Nanobody recognition of sterile alpha motif domain containing 13

The starting design is a 121-residue nanobody that rests its CDR3 loop, part of CDR1 and one face of its framework against the target, sterile alpha motif domain containing 13. Every structure and binding outcome described here comes from computation, and none has been measured.

Target sequence: MLTVDMENKENGSLDVKNSVENGRPPDPADWAVTDVVNYFRTAGFEEQANAFQEQEIDGKSLLLMTRNDVLTGLSLKLGPALKIYEYHVKPLQTQHLKNNSL

Starting design: EVQLVESGGGLVQPGGSLRLSCAASGFTYSPNKMAWYRQAPGKGRELVAGIDRDGYTSYADSVKGRFTISRDNAKNTLYLQMNSLRPEDTAVYYCAALGRSRSTGKLRSHWGQGTLVTVSS

Structure prediction before any mutation:
């Protein structure tokens, strides 16, 4: 049972893991801080997810992050920060811009 | 205290133009990214356009070719030129920035109060 979304779904191996590589990333626009943190924990970035919690990065903030914000603004090691940006933050932002037409 | 103050909203007929402005203050340094969001009645708040300090822009597909985002880093002011407006562009438009305030030191989003744009005959 998958629990990441609104109701009785459980955490699991939904498209959240590697979803960026499989086409259609989820839309983070209404994510609370806890949703952002859980996304990155599920994606295998448990240590780095703490930085999102500490900076109180919610979904709308995630949509505003530049490459530099991710690489240098969260005090992360460069390797994980690059993966977070390229495989998650950038695709989430790109998909949001595509999905939210009038 | 960070403040973002939007202006320039109003009523315009379809096909018309508006220019939105957002004056920003209270950041330690100019934010790396500034953006316009909008919220239509009954919908969630959506990203319309973003611009970073180097001038790189991004746009929602629904506004490409019609809207132009720009910023003046010296004045810490964000702009949105909206041309060829359509009724579906009707929304409250919000200025947003991700930056560090002097008061918290945290990298967070900051939001203005919004300015209403109504596109109607």
């Amino acid at each position: 049972m998958l629990t990441v979304d609104m109701e009785n779904k459980e955490n699991g191996s939904l498209d959240v893991k590697n979803s960026v590589e499989n086409g259609r990333p989820p839309d983070p626009a209404d994510w609370a801080v806890t949703d952002v943190v859980n996304y990155f924990r599920t994606a295998g970035f448990e240590e780095q997810a703490n930085a999102f919690q500490e900076q109180e990065i919610d979904g709308k903030s995630l949509l505003l992050m530049t490459r530099n914000d991710v690489l240098t603004g969260l005090s992360l090691k460069l390797g994980p920060a690059l993966k977070i940006y390229e495989y998650h933050v950038k695709p989430l932002q790109t998909q949001h811009l595509k999905n939210n037409s009038l | 205290e960070v403040q973002l103050v939007e202006s320039g909203g109003g009523l315009v007929q379809p096909g018309g133009s508006l220019r939105l402005s957002c004056a920003a203050s209270g950041f330690t340094y100019s934010p790396n990214k500034m953006a316009w969001y909008r919220q239509a009645p009954g919908k969630g708040r959506e990203l319309v356009a973003g611009i970073d300090r180097d001038g790189y822009t991004s746009y929602a597909d629904s506004v490409k070719g019609r809207f132009t985002i720009s910023r003046d880093n010296a004045k810490n002011t964000l702009y949105l030129q909206m041309n060829s407006l359509r009724p579906e562009d009707t929304a409250v438009y919000y200025c947003a920035a991700l930056g560090r305030s002097r008061s918290t030191g945290k990298l967070r989003s900051h939001w203005g109060q919004g300015t209403l744009v109504t596109v109607s005959s």

Residues are numbered sequentially along each chain, with no antibody numbering scheme. In the binder's CDR3, Leu98 lies against target Ser61, Leu64, Met65 and Asp69, and Arg100 hydrogen-bonds to the backbone of target Gly73. Farther along the loop, Lys106 and Arg108 form salt bridges with target Glu56, the Leu107 backbone hydrogen-bonds to target Gln55, and Ser109 hydrogen-bonds to target Ser61. In CDR1, Asn32 meets target Thr66 and Asp69, while Lys33 lies across target Leu64 and Thr66. Framework residues Tyr37, Arg45 and Trp111 gather around target Lys60, and Glu46, Leu47 and Asp61 reach a helix near the target's C terminus. This design is the first running best.

1. Consider Asn32Arg with Leu98Phe, a pair predicted to worsen binding. In the running best, Asn32 hydrogen-bonds to target Asp69, and Leu98 packs beside it on a patch that includes target Leu64 and Met65. The variant cannot be placed reliably on the target. Both new side chains are larger, so crowding is plausible, but their effects cannot be separated.

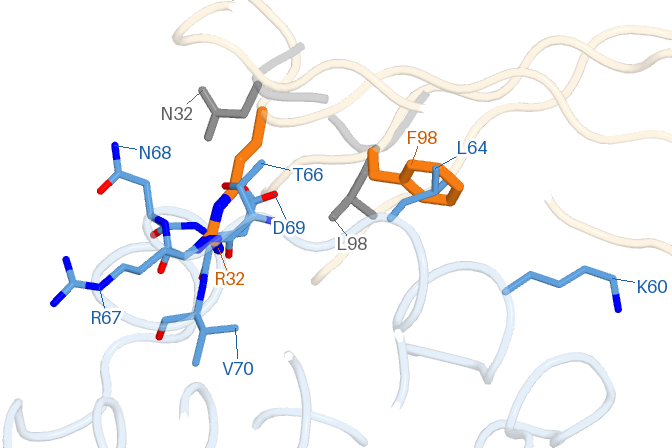
Leu98Phe and Asn32Arg are overlaid on the earlier pose, with old side chains in gray, new ones in orange and target residues, including Leu64, Thr66 and Asp69, in blue. The close-ups each come from a single predicted structure, whose polar contacts are dashed; a bond that most other predictions lack is treated as absent in the text.

2. For Thr104Ser, the prediction is essentially unchanged binding. Neither threonine nor serine keeps a steady hold on the target at this CDR3 position, so the lost methyl group appears to matter little. The mutation is set aside.

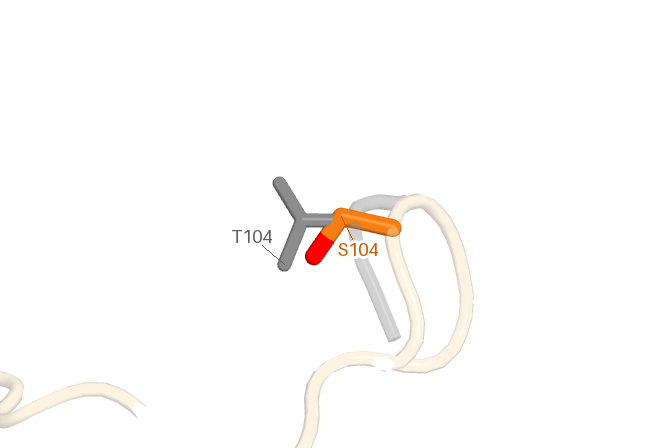
Thr104Ser is shown with no target residue near enough to draw.

3. With Arg100Thr in place, the binder is expected to underperform the running best. Arginine reaches the backbone of target Gly73 with a long side chain tipped with hydrogen-bond donors. Threonine is probably too short to span that gap, although the variant's position is too uncertain to show its contacts.

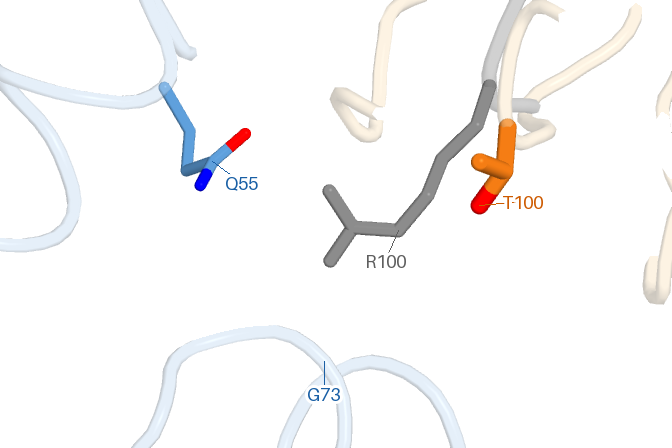
Arg100Thr is shown with target Gln55 and Gly73.

4. The affinity of the variant carrying Lys33Leu and Lys106Pro is estimated to be far lower than that of the running best. Lys33 ordinarily rests on target Leu64 and Thr66, and Lys106 pairs with target Glu56. No dependable complex emerges after the change. Proline cannot form that salt bridge and may also distort CDR3, but either mutation could account for the loss.

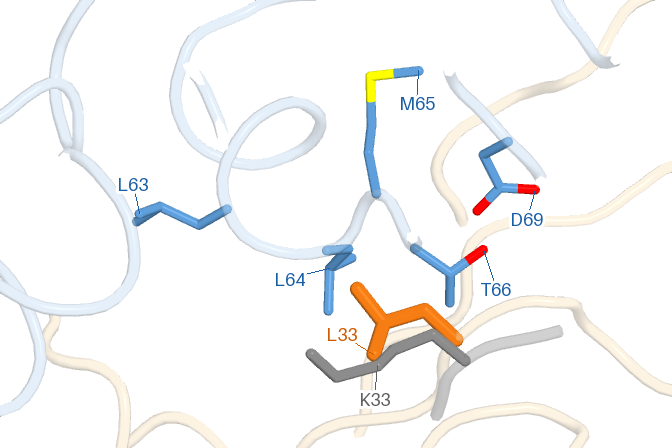
Lys33Leu is overlaid on the earlier pose beside target Leu64, Met65 and Thr66.

5. Consider Lys33Thr with Ser109Gln, which together are predicted to worsen binding greatly. Besides shortening the side chain that lies on target Leu64 and Thr66, this variant replaces a serine that bonds to target Ser61 through both backbone and hydroxyl. Glutamine may be too long for so close an approach. The resulting pose is uncertain, as is each mutation's share of the damage.

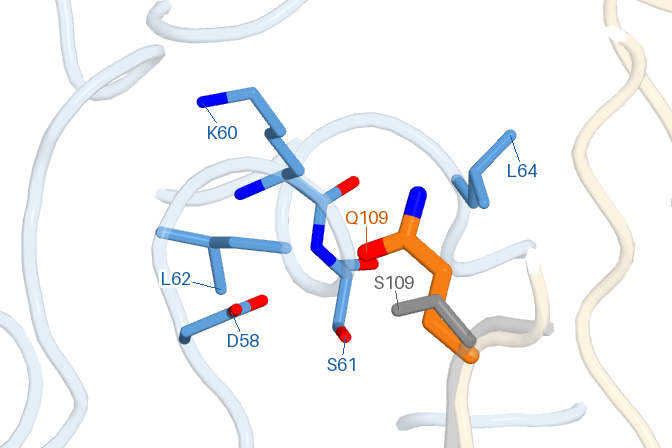
Ser109Gln is overlaid on the earlier pose near target Asp58, Lys60 and Ser61.

6. For Lys33Gln with Arg100Gln, the prediction is sharply reduced binding. The original residues engage target Leu64 and Thr66 from CDR1 and target Gly73 from CDR3, whereas the variant has no well-defined placement. Glutamine can donate hydrogen bonds, but it gives up reach and positive charge at both sites, and either site may be responsible.

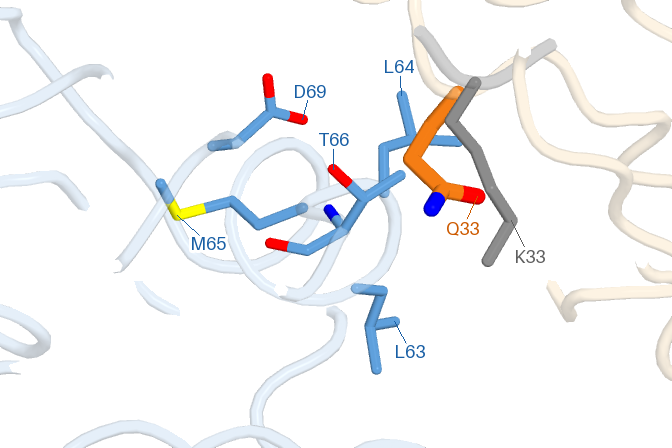
Lys33Gln is overlaid on the earlier pose near target Leu64, Thr66 and Asp69.

7. With Arg100His in place, the binder is expected to fall far short of the running best. The model no longer settles on a trustworthy complex. Histidine's compact, mostly neutral ring is presumably a poor substitute for the flexible, charged arm that reaches the backbone of target Gly73.

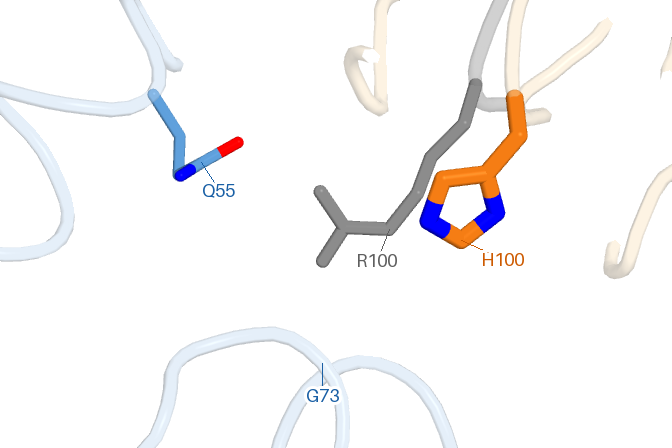
Arg100His is overlaid on the earlier pose with target Gln55 and Gly73.

8. The Arg100Glu variant's affinity is estimated to be lower than that of the running best. Its contacts cannot be assigned with confidence, but a carboxylate has no hydrogen to donate to the backbone carbonyl of target Gly73. Reversing the charge costs less than introducing histidine, which suggests that charge alone does not govern this position.

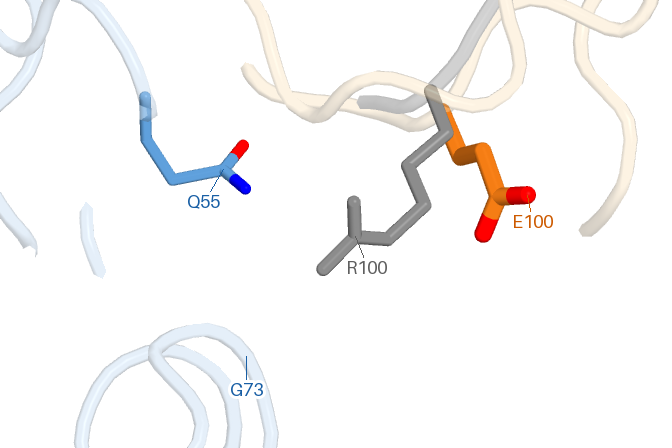
Arg100Glu is shown with target Gln55 and Gly73.

9. Consider Leu98Tyr, which is predicted to weaken binding severely. Leucine fits against target Ser61, Leu64, Met65 and Asp69, while the tyrosine variant finds no convincing seat. The likely difficulty is fitting a long, rigid ring and its hydroxyl into space suited to a smaller aliphatic group. That reading also agrees with the loss in the variant containing Leu98Phe.

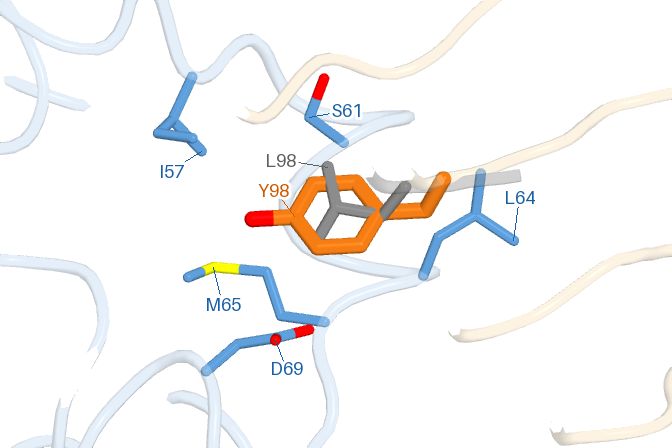
Leu98Tyr is shown among target Ile57, Ser61, Leu64, Met65 and Asp69.

10. For Arg100Trp, the prediction is greatly reduced binding. A complex with a hydrogen bond to target Gly73 gives way to one that cannot be modelled reliably. Tryptophan is large and has a donor of its own, so size and a donor are apparently insufficient without arginine's slender shape and charged tip.

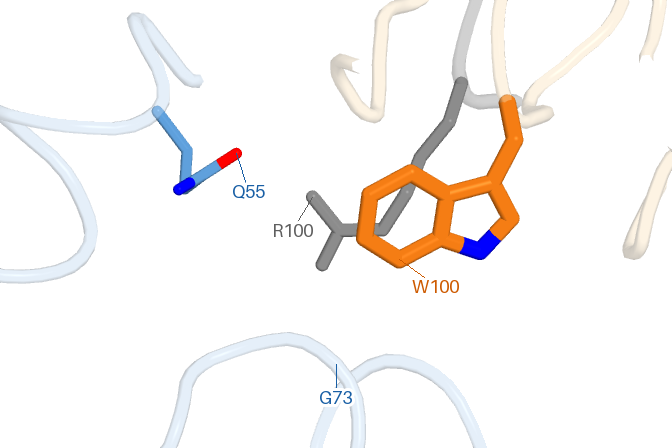
Arg100Trp is overlaid on the earlier pose beside target Gln55 and Gly73.

11. With Asn32Ser in place, the binder is expected to outperform the running best. Serine keeps the hydrogen bond to target Asp69 while giving up asparagine's packing on target Thr66 and Asp69. Binder Ala96 also loses touch with target Leu64. A smaller donor may satisfy the carboxylate with less crowding, making the lost packing affordable. This variant becomes the running best.

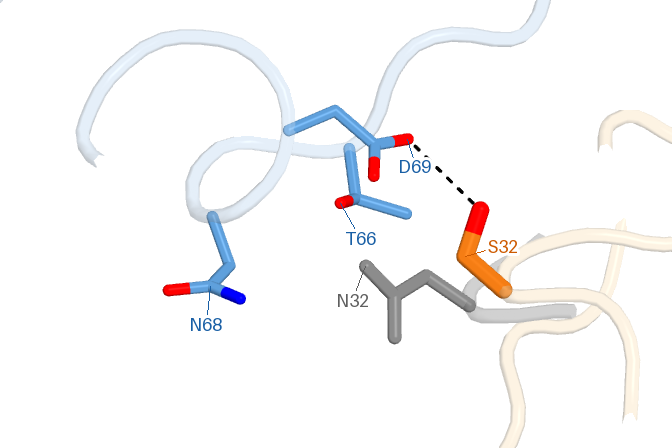
Asn32Ser is shown with target Thr66, Asn68 and Asp69.

12. The affinity of the variant adding Ser58Thr and Thr104Ser is estimated to be higher than that of the running best. Ser58, in CDR2, only grazes target Leu97, and neither new residue makes a lasting contact. Elsewhere, binder Tyr37 gains a hydrogen bond to target His96, binder Glu46 and the Leu47 backbone engage target Asn100, and binder Arg45 leaves target Lys60. The benefit may therefore be indirect, through a resettling of the framework. Thr104Ser was neutral in the starting design, but Ser58Thr is not tested alone, so the credit stays with the pair. Both are carried forward.

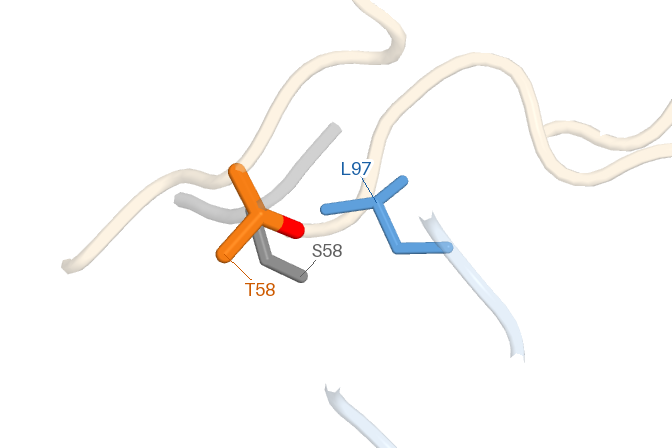
Ser58Thr is shown with target Leu97.

13. Consider Ser32Gln with Arg100Leu, a combination predicted to worsen binding greatly. The binder adopts a different pose. Gln32 trades serine's bond to target Asp69 for packing on target Leu64 and Met65 and a hydrogen bond to the Met65 backbone. Binder Leu100, whose side chain has no donor, loses target Gly73 and finds no steady partner. The new contacts evidently do not compensate, though neither mutation can be blamed alone.

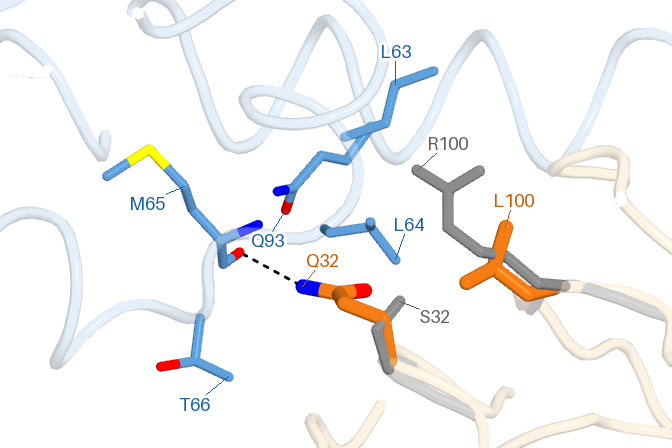
Ser32Gln and Arg100Leu are shown with the old binder overlaid on the new pose, near target Leu64, Met65, Thr66 and Gln93.

14. For Asp52Leu, the prediction is much weaker binding. This CDR2 aspartate only brushes target Thr66, yet its replacement leaves the binder without a credible pose. The contacts do not explain so large a loss. One possibility is that the aspartate helps organize the binder's own loops.

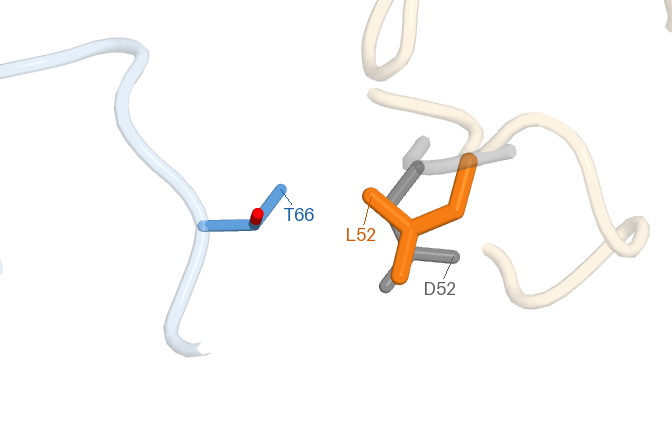
Asp52Leu is shown with target Thr66.

15. With Leu98Ile in place, the binder is expected to surpass the running best. Isoleucine lies against target Ser61, Leu64 and Met65, just as leucine does in the running best. Binder Leu107 gains packing on target Gly73, while binder Tyr37 and Leu47 give up contacts with target His96, and Leu47 also loses its bond to target Asn100. Moving the branch toward the backbone preserves size and hydrophobicity and may seat CDR3 more comfortably. The mutation is carried forward.

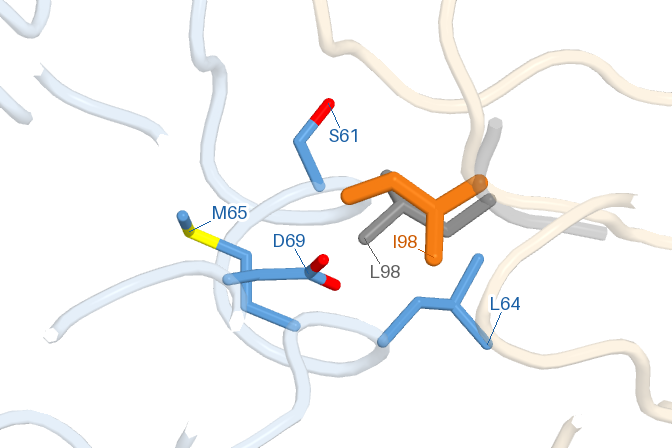
Leu98Ile is shown among target Ser61, Leu64, Met65 and Asp69.

16. The Ser32Trp variant's affinity is estimated to be far lower than that of the running best. A bulky indole replaces the hydroxyl that bonds to target Asp69, and the binder's placement becomes unreliable. Limited room is a reasonable inference, since serine improves on asparagine and the paired variants with arginine or glutamine here also lose ground.

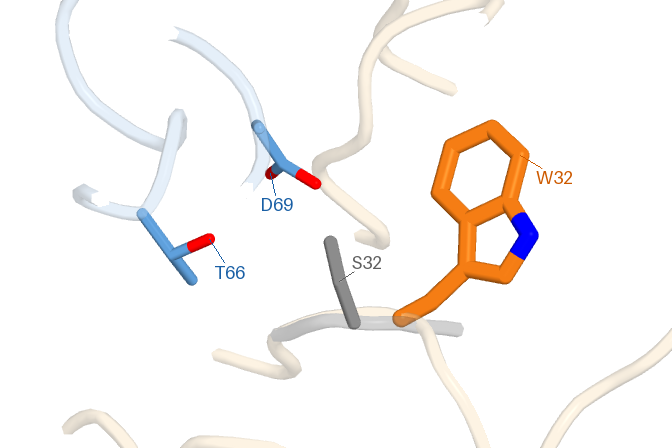
Ser32Trp is overlaid on the earlier pose beside target Thr66 and Asp69.

17. Consider Lys33Ala, which is predicted to worsen binding. Lysine lies along target Leu64 and Thr66, whereas alanine scarcely reaches them. The hydrocarbon stem of lysine thus appears to serve as a packing surface. Leucine, threonine and glutamine at this position also occur in weaker variants, although each comes with a second mutation.

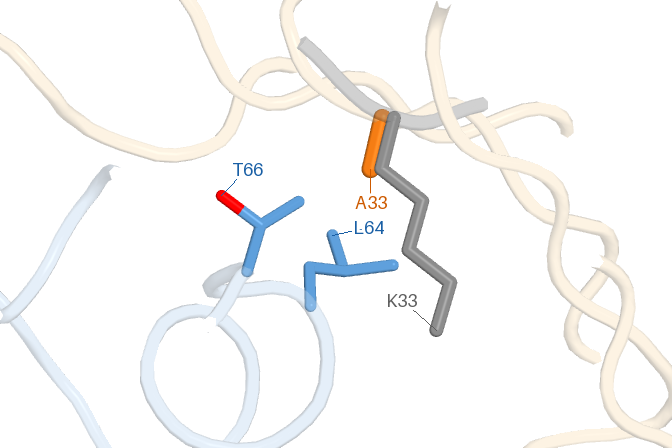
Lys33Ala is shown with target Leu64 and Thr66.

The best design overall is variant 15, which carries Asn32Ser, Ser58Thr, Leu98Ile and Thr104Ser. It is predicted to bind far better than the starting design, and its interface is modelled with confidence.

Final design: EVQLVESGGGLVQPGGSLRLSCAASGFTYSPSKMAWYRQAPGKGRELVAGIDRDGYTTYADSVKGRFTISRDNAKNTLYLQMNSLRPEDTAVYYCAAIGRSRSSGKLRSHWGQGTLVTVSS

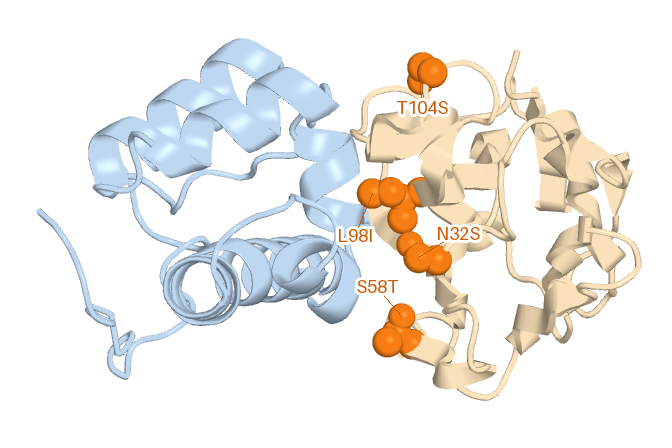
The whole final complex is shown with the target in pale blue, the binder in pale orange and the side chains that differ from the start as orange spheres.

The predictions favor a binder that covers the target's surface from Ser61 to Asp69 with closely sized side chains. Binder position 98 suits a branched aliphatic residue against target Ser61, Leu64 and Met65, with isoleucine preferred to leucine. Position 32 suits a small hydrogen-bond donor, serine, facing target Asp69, and position 33 suits lysine's long chain across target Leu64 and Thr66.

Around this patch, the models favor a largely polar grip from CDR3. Arg100, which in the final design bonds to target Gln55 as well as the Gly73 backbone, is preferred to every replacement tried. Binder Lys106 and Arg108 supply positive charge to target Glu56, Ser109 fits closely against target Ser61, and Leu107 rests on target Asp69 and Gly73. Framework Trp111 and Glu46 add packing on target Lys60 and Asn100, respectively. Apart from Arg100, none of these residues is tested singly. Binder Thr58 and Ser104 are favored as a pair despite lacking steady contacts.

The predictions argue against aromatic bulk at binder positions 32, 98 and 100, against shortening Lys33 or Arg100, and against exchanging Asp52 for leucine, however slight its contact with the target appears.